# Mutating a nanobody against the molecular chaperone Tir

The target was the bacterial molecular chaperone Tir: MKTGQDIEGYLIKMGVSYDELGADTWMIRDYEEHVENLVVTLNDPVVLFSVKLADIPDGCDRLRLYEELLRLNAAEMVHGAYGLEGNSIVATDTLQAENLDFNEFQASVDALNLSITTHYRRLAPFLSRGPKAKA

The starting binder was this nanobody, numbered sequentially along its chain: QVQLQESGGGLVQPGGSLRLSCAASGDIFSFFLTGWYRQSPGKQRELVATINRNGKTSHVYSVKGRFTISRENAKNAWYLQMNSLKPEDTGVYYCHAFSISRGESWGQGTQVTVSS

Here is the predicted structure of the unmutated complex.
């Protein structure tokens, strides 16, 4: 079984800056790219990863946005999924804590970063306020 | 912006009890973490206790067994029951909330003084 000390050990080995938030929750700050606040939670028997992709602006076509997110979940996510938290799009991934090792832990963090970077451009038209369609 | 307001601080004798409350101006379900920090004179603000929206808690060693955090999502509030208070517990206590979508929110603080 993994403990909070095991998870913190992985964070130290990655060499990332992080905050300990309590209740087996850590926040990775300023990971190399534009992933600023990646949250890791040990909730036995799983480790949860969560990161914000974007806030949903007023005036965007939410129906089209949500459909695109669902299509990405079905077709372009090897692990994890996009979802909503409040008025934000988040990406999450879940690993079994039993027999989790550092390579798997690091791979999940890296995969979420890559997914957000790749899909943010794909989602950008849906995150814009209504297009200049007044013509 | 959710605003946080502490209450329940005051002056108490060593061995006594206080119950702090944090009331939020809006829905707190989206805050994954809620908690309490304290700042003693001349020291840095330190974490005291945390509770997530699923009820998982943690307490720092110096208060474990004496302090109990609890959370009522339906009432948009969380609490810190402080028993067996010691002079070293004296300080300003701040409620704190965090979520990935909203970031951090802090209260203004409530004074707790433990002295004869």
């Amino acid at each position: 079984m993994k403990t909070g000390q095991d998870i913190e050990g992985y964070l130290i080995k990655m060499g990332v800056s992080y905050d300990e938030l309590g209740a087996d929750t850590w926040m990775i700050r300023d990971y190399e790219e534009h992933v600023e606040n990646l949250v890791v939670t040990l909730n036995d028997p799983v480790v949860l990863f969560s990161v914000k992709l974007a806030d949903i602006p007023d005036g965007c076509d939410r129906l089209r946005l949500y459909e695109e997110l669902l299509r990405l979940n079905a077709a372009e996510m090897v692990h994890g999924a996009y979802g909503l938290e409040g008025n934000s799009i988040v990406a999450t991934d879940t690993l079994q804590a039993e027999n989790l090792d550092f390579n798997e832990f690091q791979a999940s963090v890296d995969a979420l970063n890559l997914s957000i970077t790749t899909h943010y451009r794909r989602l950008a038209p849906f995150l814009s306020r209504g297009p200049k369609a007044k013509a | 912006q959710v605003q946080l307001q502490e209450s329940g601080g005051g002056l108490v004798q060593p061995g006594g009890s206080l119950r702090l409350s944090c009331a939020a101006s809006g829905d707190i379900f989206s805050f994954f973490l809620t908690g309490w920090y304290r700042q003693s004179p001349g020291k840095q603000r330190e974490l005291v206790a945390t509770i997530n929206r699923n009820g998982k808690t943690s307490h720092v060693y110096s208060v474990k067994g004496r302090f109990t955090i609890s959370r009522e999502n339906a009432k948009n509030a969380w609490y810190l029951q402080m028993n067996s208070l010691k002079p070293e517990d004296t300080g300003v206590y701040y409620c704190h909330a965090f979520s990935i979508s909203r970031g951090e929110s802090w209260g203004q603080g409530t004074q707790v003084t433990v002295s004869s």

Every structure and binding effect described here was computed rather than measured.

## CDR2 near target E85

The first mutant was R53G, at a CDR2 arginine that only grazed target E85. Relative to the running best, here the starting design, R53G weakened the predicted association with the target. The mutant could not be placed reliably, so it offered no contacts to compare. The arginine may have supplied a longer-range attraction to the acidic E85, or glycine may have loosened the loop. The binder kept R53.

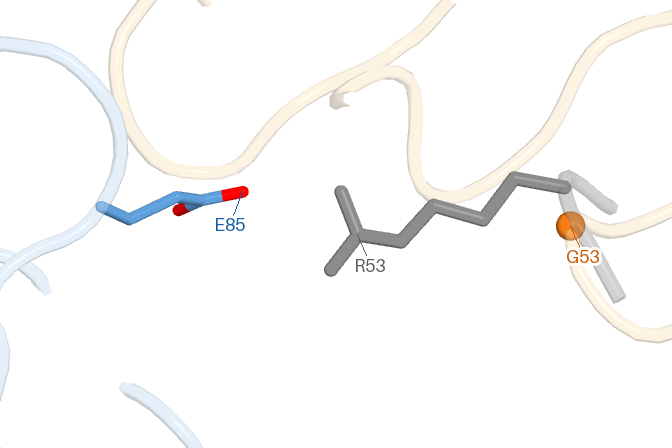
R53G beside target E85, with the old side chain in gray, the new one in orange and the target residue in blue. Throughout, dashed lines are the polar contacts of just the one model drawn; some don't hold up in repeat predictions, and the text doesn't count them.

## CDR1 and CDR3 around target L21

L33Q changed a CDR1 leucine that rested against target L21 and T25. Against the running best, this variant lost on predicted affinity, and its position on the target was uncertain. Glutamine is similar to leucine in size but ends in a polar amide, which probably made a poorer partner for the hydrocarbon side chain of target L21. The leucine stayed.

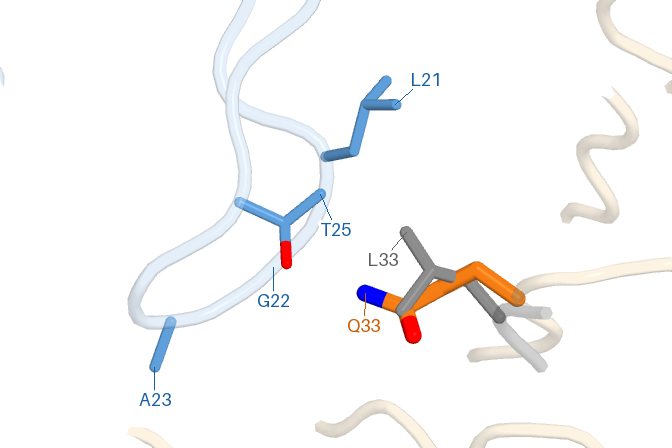
L33Q with target L21, G22, A23 and T25.

F98Y added a hydroxyl to a CDR3 ring that lay against target L21, M27 and V39. Predicted binding under F98Y was greatly improved, and this mutant became the running best.

The tyrosine kept target L21 and M27 but left V39, and contacts shifted across the interface. Binder F32 traded target T41 for V39, binder S30 met target E85, and binder N54 met target N43. Meanwhile, binder T50 left target G22, and binder K56 lost its hydrogen bond to the backbone of target L42. The hydroxyl itself made no identified hydrogen bond to the target, so the benefit may have come from reseating the nanobody while retaining a ring on the hydrophobic patch.

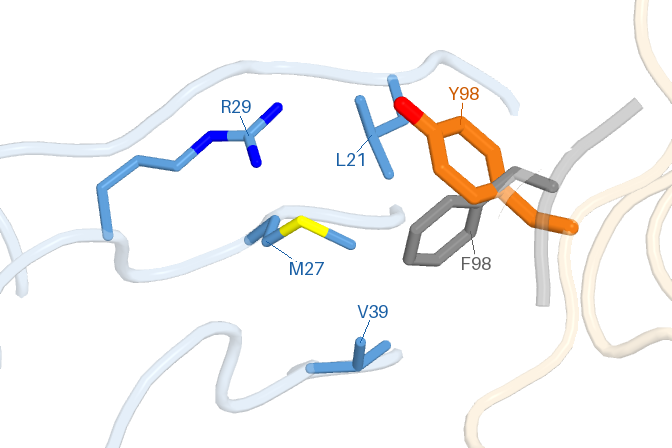
F98Y with target L21, M27, R29 and V39.

F32H replaced the CDR1 phenylalanine that now sat on target T25 and V39. When evaluated, it hurt computed binding severely, and no dependable complex emerged. Histidine retains a flat ring but is smaller and more polar, so it was probably less suited to covering the methyl groups of threonine and valine. The mutation was dropped.

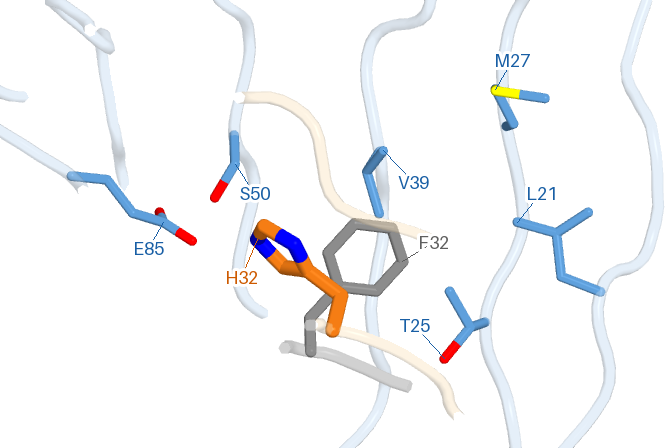
F32H with target L21, T25, M27, V39, S50 and E85.

## The loops facing target E85 and V39

Next came S99R, at a CDR3 serine in marginal contact with target E85. It was predicted to hurt binding badly and was discarded. No trustworthy bound arrangement was found. An arginine near a glutamate suggests a salt bridge, but that requires room and the proper direction, and this position may have had space only for a small side chain.

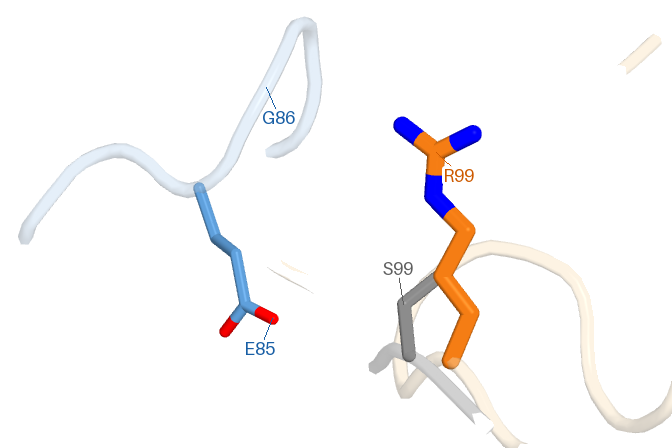
S99R with target E85 and G86.

S99K put lysine in place of the same serine at the fringe of target E85. In comparison to the running best, the binder carrying S99K showed a large loss of predicted affinity, and its placement was again unresolved. Lysine is slimmer than arginine but still much longer than serine, which fitted the idea of limited space. The binder retained S99.

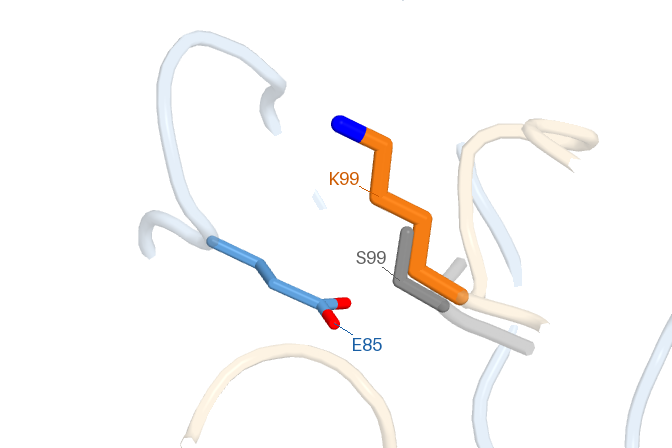
S99K beside target E85.

F32V exchanged the CDR1 ring on target T25 and V39 for a short, branched side chain. It weakened the modelled association relative to the running best and was not kept. The valine made no consistent contact with the target, and binder Y98 lost touch with target L21. Taken with the histidine mutant, this suggested that position 32 needed both reach and hydrophobicity, and that its ring might also help seat the tyrosine.

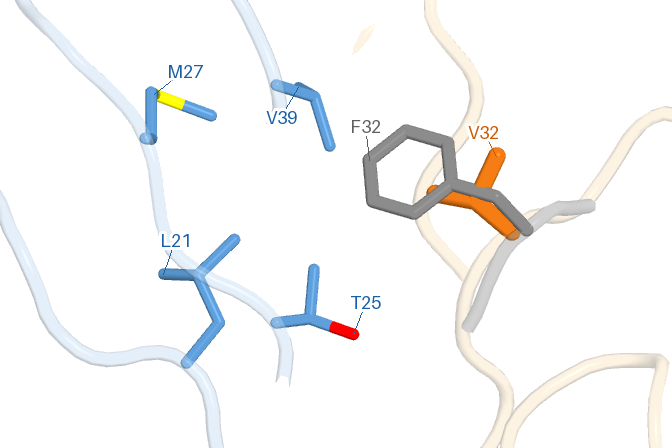
F32V with target L21, T25, M27 and V39.

S101Q altered a closely engaged CDR3 serine. It formed backbone hydrogen bonds with target K52 and E85, and it also nestled against E85 and hydrogen-bonded to it through its side chain. Against the running best, the S101Q variant lost heavily on predicted affinity and gave no credible bound structure. Glutamine can form hydrogen bonds too, but its polar group lies farther from the backbone, and accommodating it probably disturbed the close approach that serine allowed. The running best still carried only F98Y.

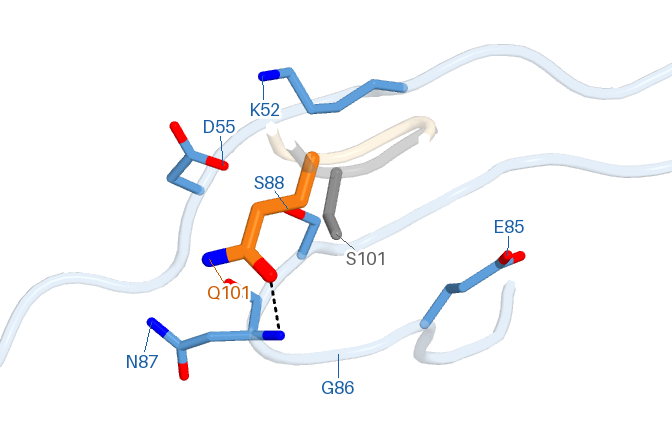
S101Q with target K52, D55, E85, G86, N87 and S88.

## CDR2 between target A23 and N43

N54G removed a CDR2 side chain that leaned on target N43 and hydrogen-bonded to it. Modelled binding under N54G was improved, making N54G/F98Y the running best. The glycine only brushed target N43, but nearby binder N52 gained a hydrogen bond to the backbone of target A23. Glycine permits backbone angles that most residues resist, so it may have let the loop settle into a better position, outweighing the bond that was lost.

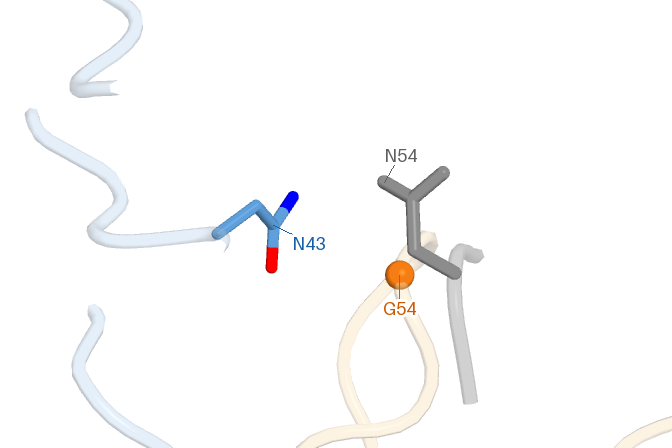
N54G beside target N43.

N52R changed the asparagine that made this new bond to target A23 and also touched target T41. On evaluation, it hurt predicted binding and was set aside.

The arginine lay against target A23 and hydrogen-bonded to the backbones of A23 and L42. Binder L33 reached target T25, while binder T50 contacted target G22 and bonded to the backbone of target L21. However, binder F32 lost target T25 and V39, and binder S30 lost target E85. The longer side chain seemed to tip the nanobody toward its CDR2 contacts at the expense of more valuable ones in CDR1.

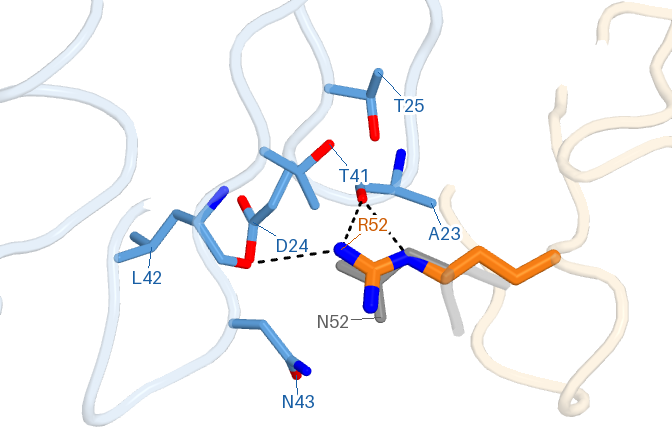
N52R with target A23, D24, T25, T41, L42 and N43.

## CDR3 and CDR1 at target E85 and L21

S99N placed a neutral amide at the CDR3 serine that skimmed target E85. It was predicted to hurt binding greatly, so serine remained. The asparagine was no more engaged with E85, and binder S101 lost its side-chain hydrogen bond to that residue. Since neutral and positive replacements had all fared poorly, charge alone was an unlikely cause. A small residue at position 99 probably supported the loop shape that presented binder S101.

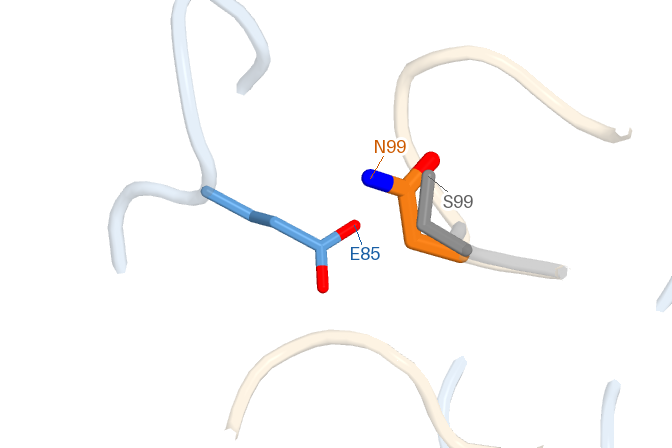
S99N beside target E85.

L33F enlarged the CDR1 leucine, whose contact at this stage was target L21. In comparison to the running best, this binder showed a steep loss of computed affinity and was rejected. Its binding orientation could not be established. Hydrophobicity alone appeared insufficient here, perhaps because a broad, rigid ring could not fit where leucine did.

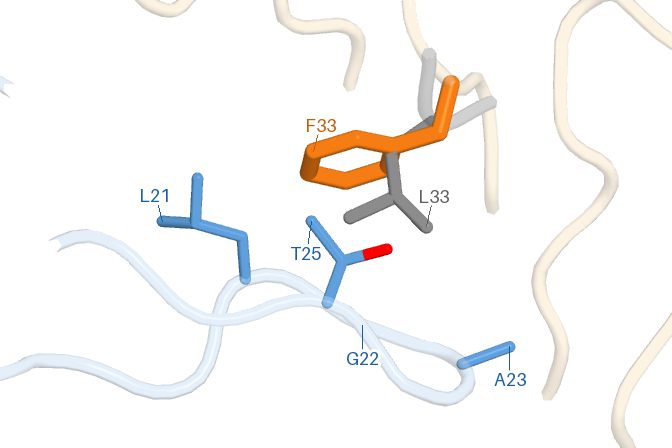
L33F with target L21, G22, A23 and T25.

S30I replaced a CDR1 serine that lay against target E85. Relative to the running best, it strengthened the predicted association and was carried forward with N54G/F98Y. Isoleucine touched the same target residue and nothing changed elsewhere, so the contacts did not explain the gain. One possibility was that its larger nonpolar surface better covered the carbon stem of the glutamate.

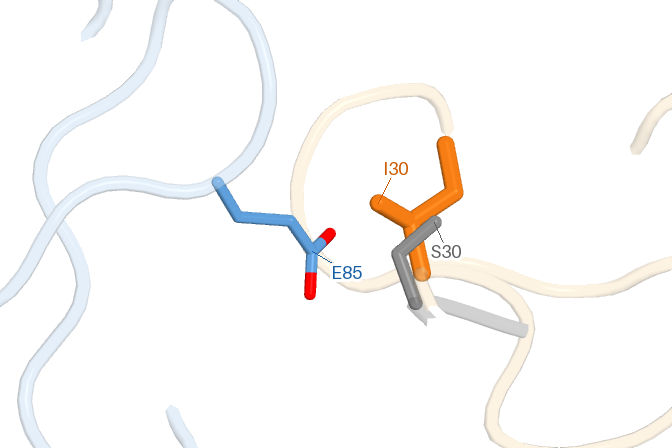
S30I beside target E85.

## The target loop at A23 and D24

K56L removed the charge from a CDR2 lysine that ran along target A23 and D24 and formed a salt bridge with D24. Against the running best, the K56L variant lost by a wide margin on predicted affinity, leaving no well-defined complex. Leucine cannot pair with a carboxylate, so loss of the salt bridge was the likely cause. The lysine was retained.

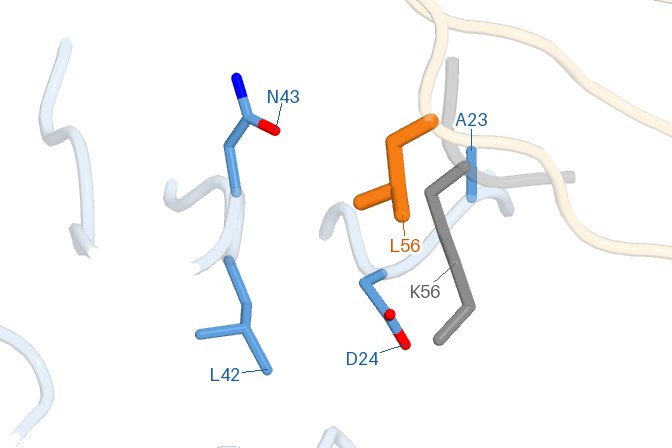
K56L with target A23, D24, L42 and N43.

## Hydrophobic surfaces on the target strands

I100W changed a CDR3 isoleucine that sat among target V39, S50, V51, K52 and V90 and made a backbone hydrogen bond to target E85. Predicted binding under I100W was strongly impaired, and the isoleucine stayed.

Tryptophan kept those partners, spread onto target N37 and E85, and added a hydrogen bond to target S50 and a backbone one to target K52. But binder S101 lost its backbone bond to target K52 and its side-chain bond to target E85, and binder F32 left target T25. The bulky ring probably won its extra contacts by displacing neighbours that mattered more.

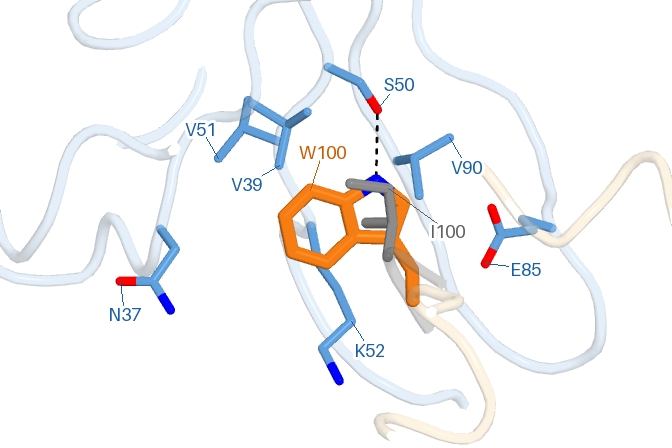
I100W with target N37, V39, S50, V51, K52, E85 and V90.

L33P introduced proline at the CDR1 leucine touching target L21. When evaluated, it hurt modelled binding severely and was not adopted. The proline contacted target L21 and T25, and binder F29 reached target E85, while binder F32 lost target T25. These shifts hardly accounted for so large a loss. Proline restricts the backbone and lacks an amide hydrogen, so it may have strained the end of CDR1.

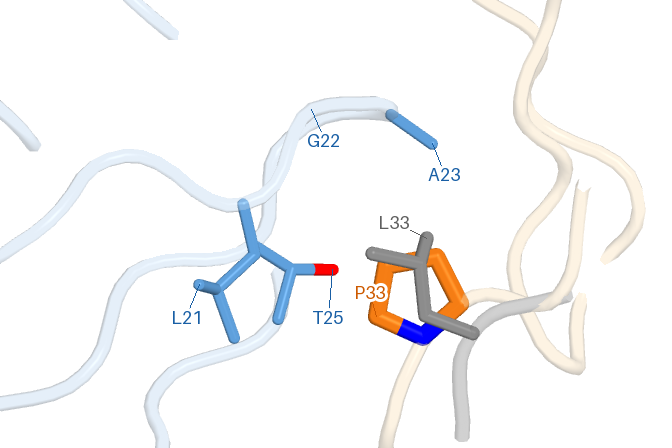
L33P with target L21, G22, A23 and T25.

## The interface as a whole

The best design overall was S30I/N54G/F98Y, which had a confidently modelled interface and was predicted to bind far better than the start.

Its sequence was: QVQLQESGGGLVQPGGSLRLSCAASGDIFIFFLTGWYRQSPGKQRELVATINRGGKTSHVYSVKGRFTISRENAKNAWYLQMNSLKPEDTGVYYCHAYSISRGESWGQGTQVTVSS

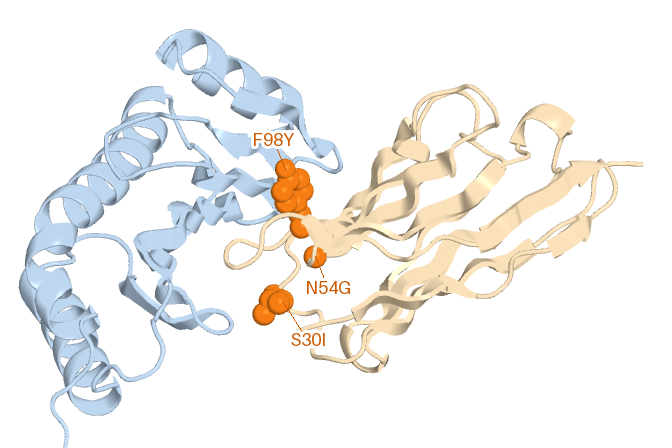
The final complex, with the target in pale blue, the binder in pale orange and the side chains that differ from the start as orange spheres.

The predictions favored a binder that covered the target's strands with well-fitted hydrophobic side chains: tyrosine at 98 on target L21 and M27, phenylalanine at 32 on target T25 and V39, leucine at 33 on target L21, and isoleucine at 100 among target V39, S50, V51, K52 and V90. They also preferred isoleucine to serine at 30, against target E85.

Around these, they favored precise polar contacts, with binder S101 bonded to target K52 and E85, binder K56 paired with target D24, and binder N52 bonded to the backbone of target A23. Binder S58 rested on target G22 and A23 but was never varied. Small residues suited two supporting positions, glycine at 54 and serine at 99.

The predictions disfavored larger side chains at binder positions 99 to 101, a smaller or more polar residue at 32, and glutamine, phenylalanine or proline at 33. They also argued against glycine at 53, leucine at 56 and arginine at 52. New contacts did not pay when they came with the loss of the hold that binder F32 and S101 had in the running best.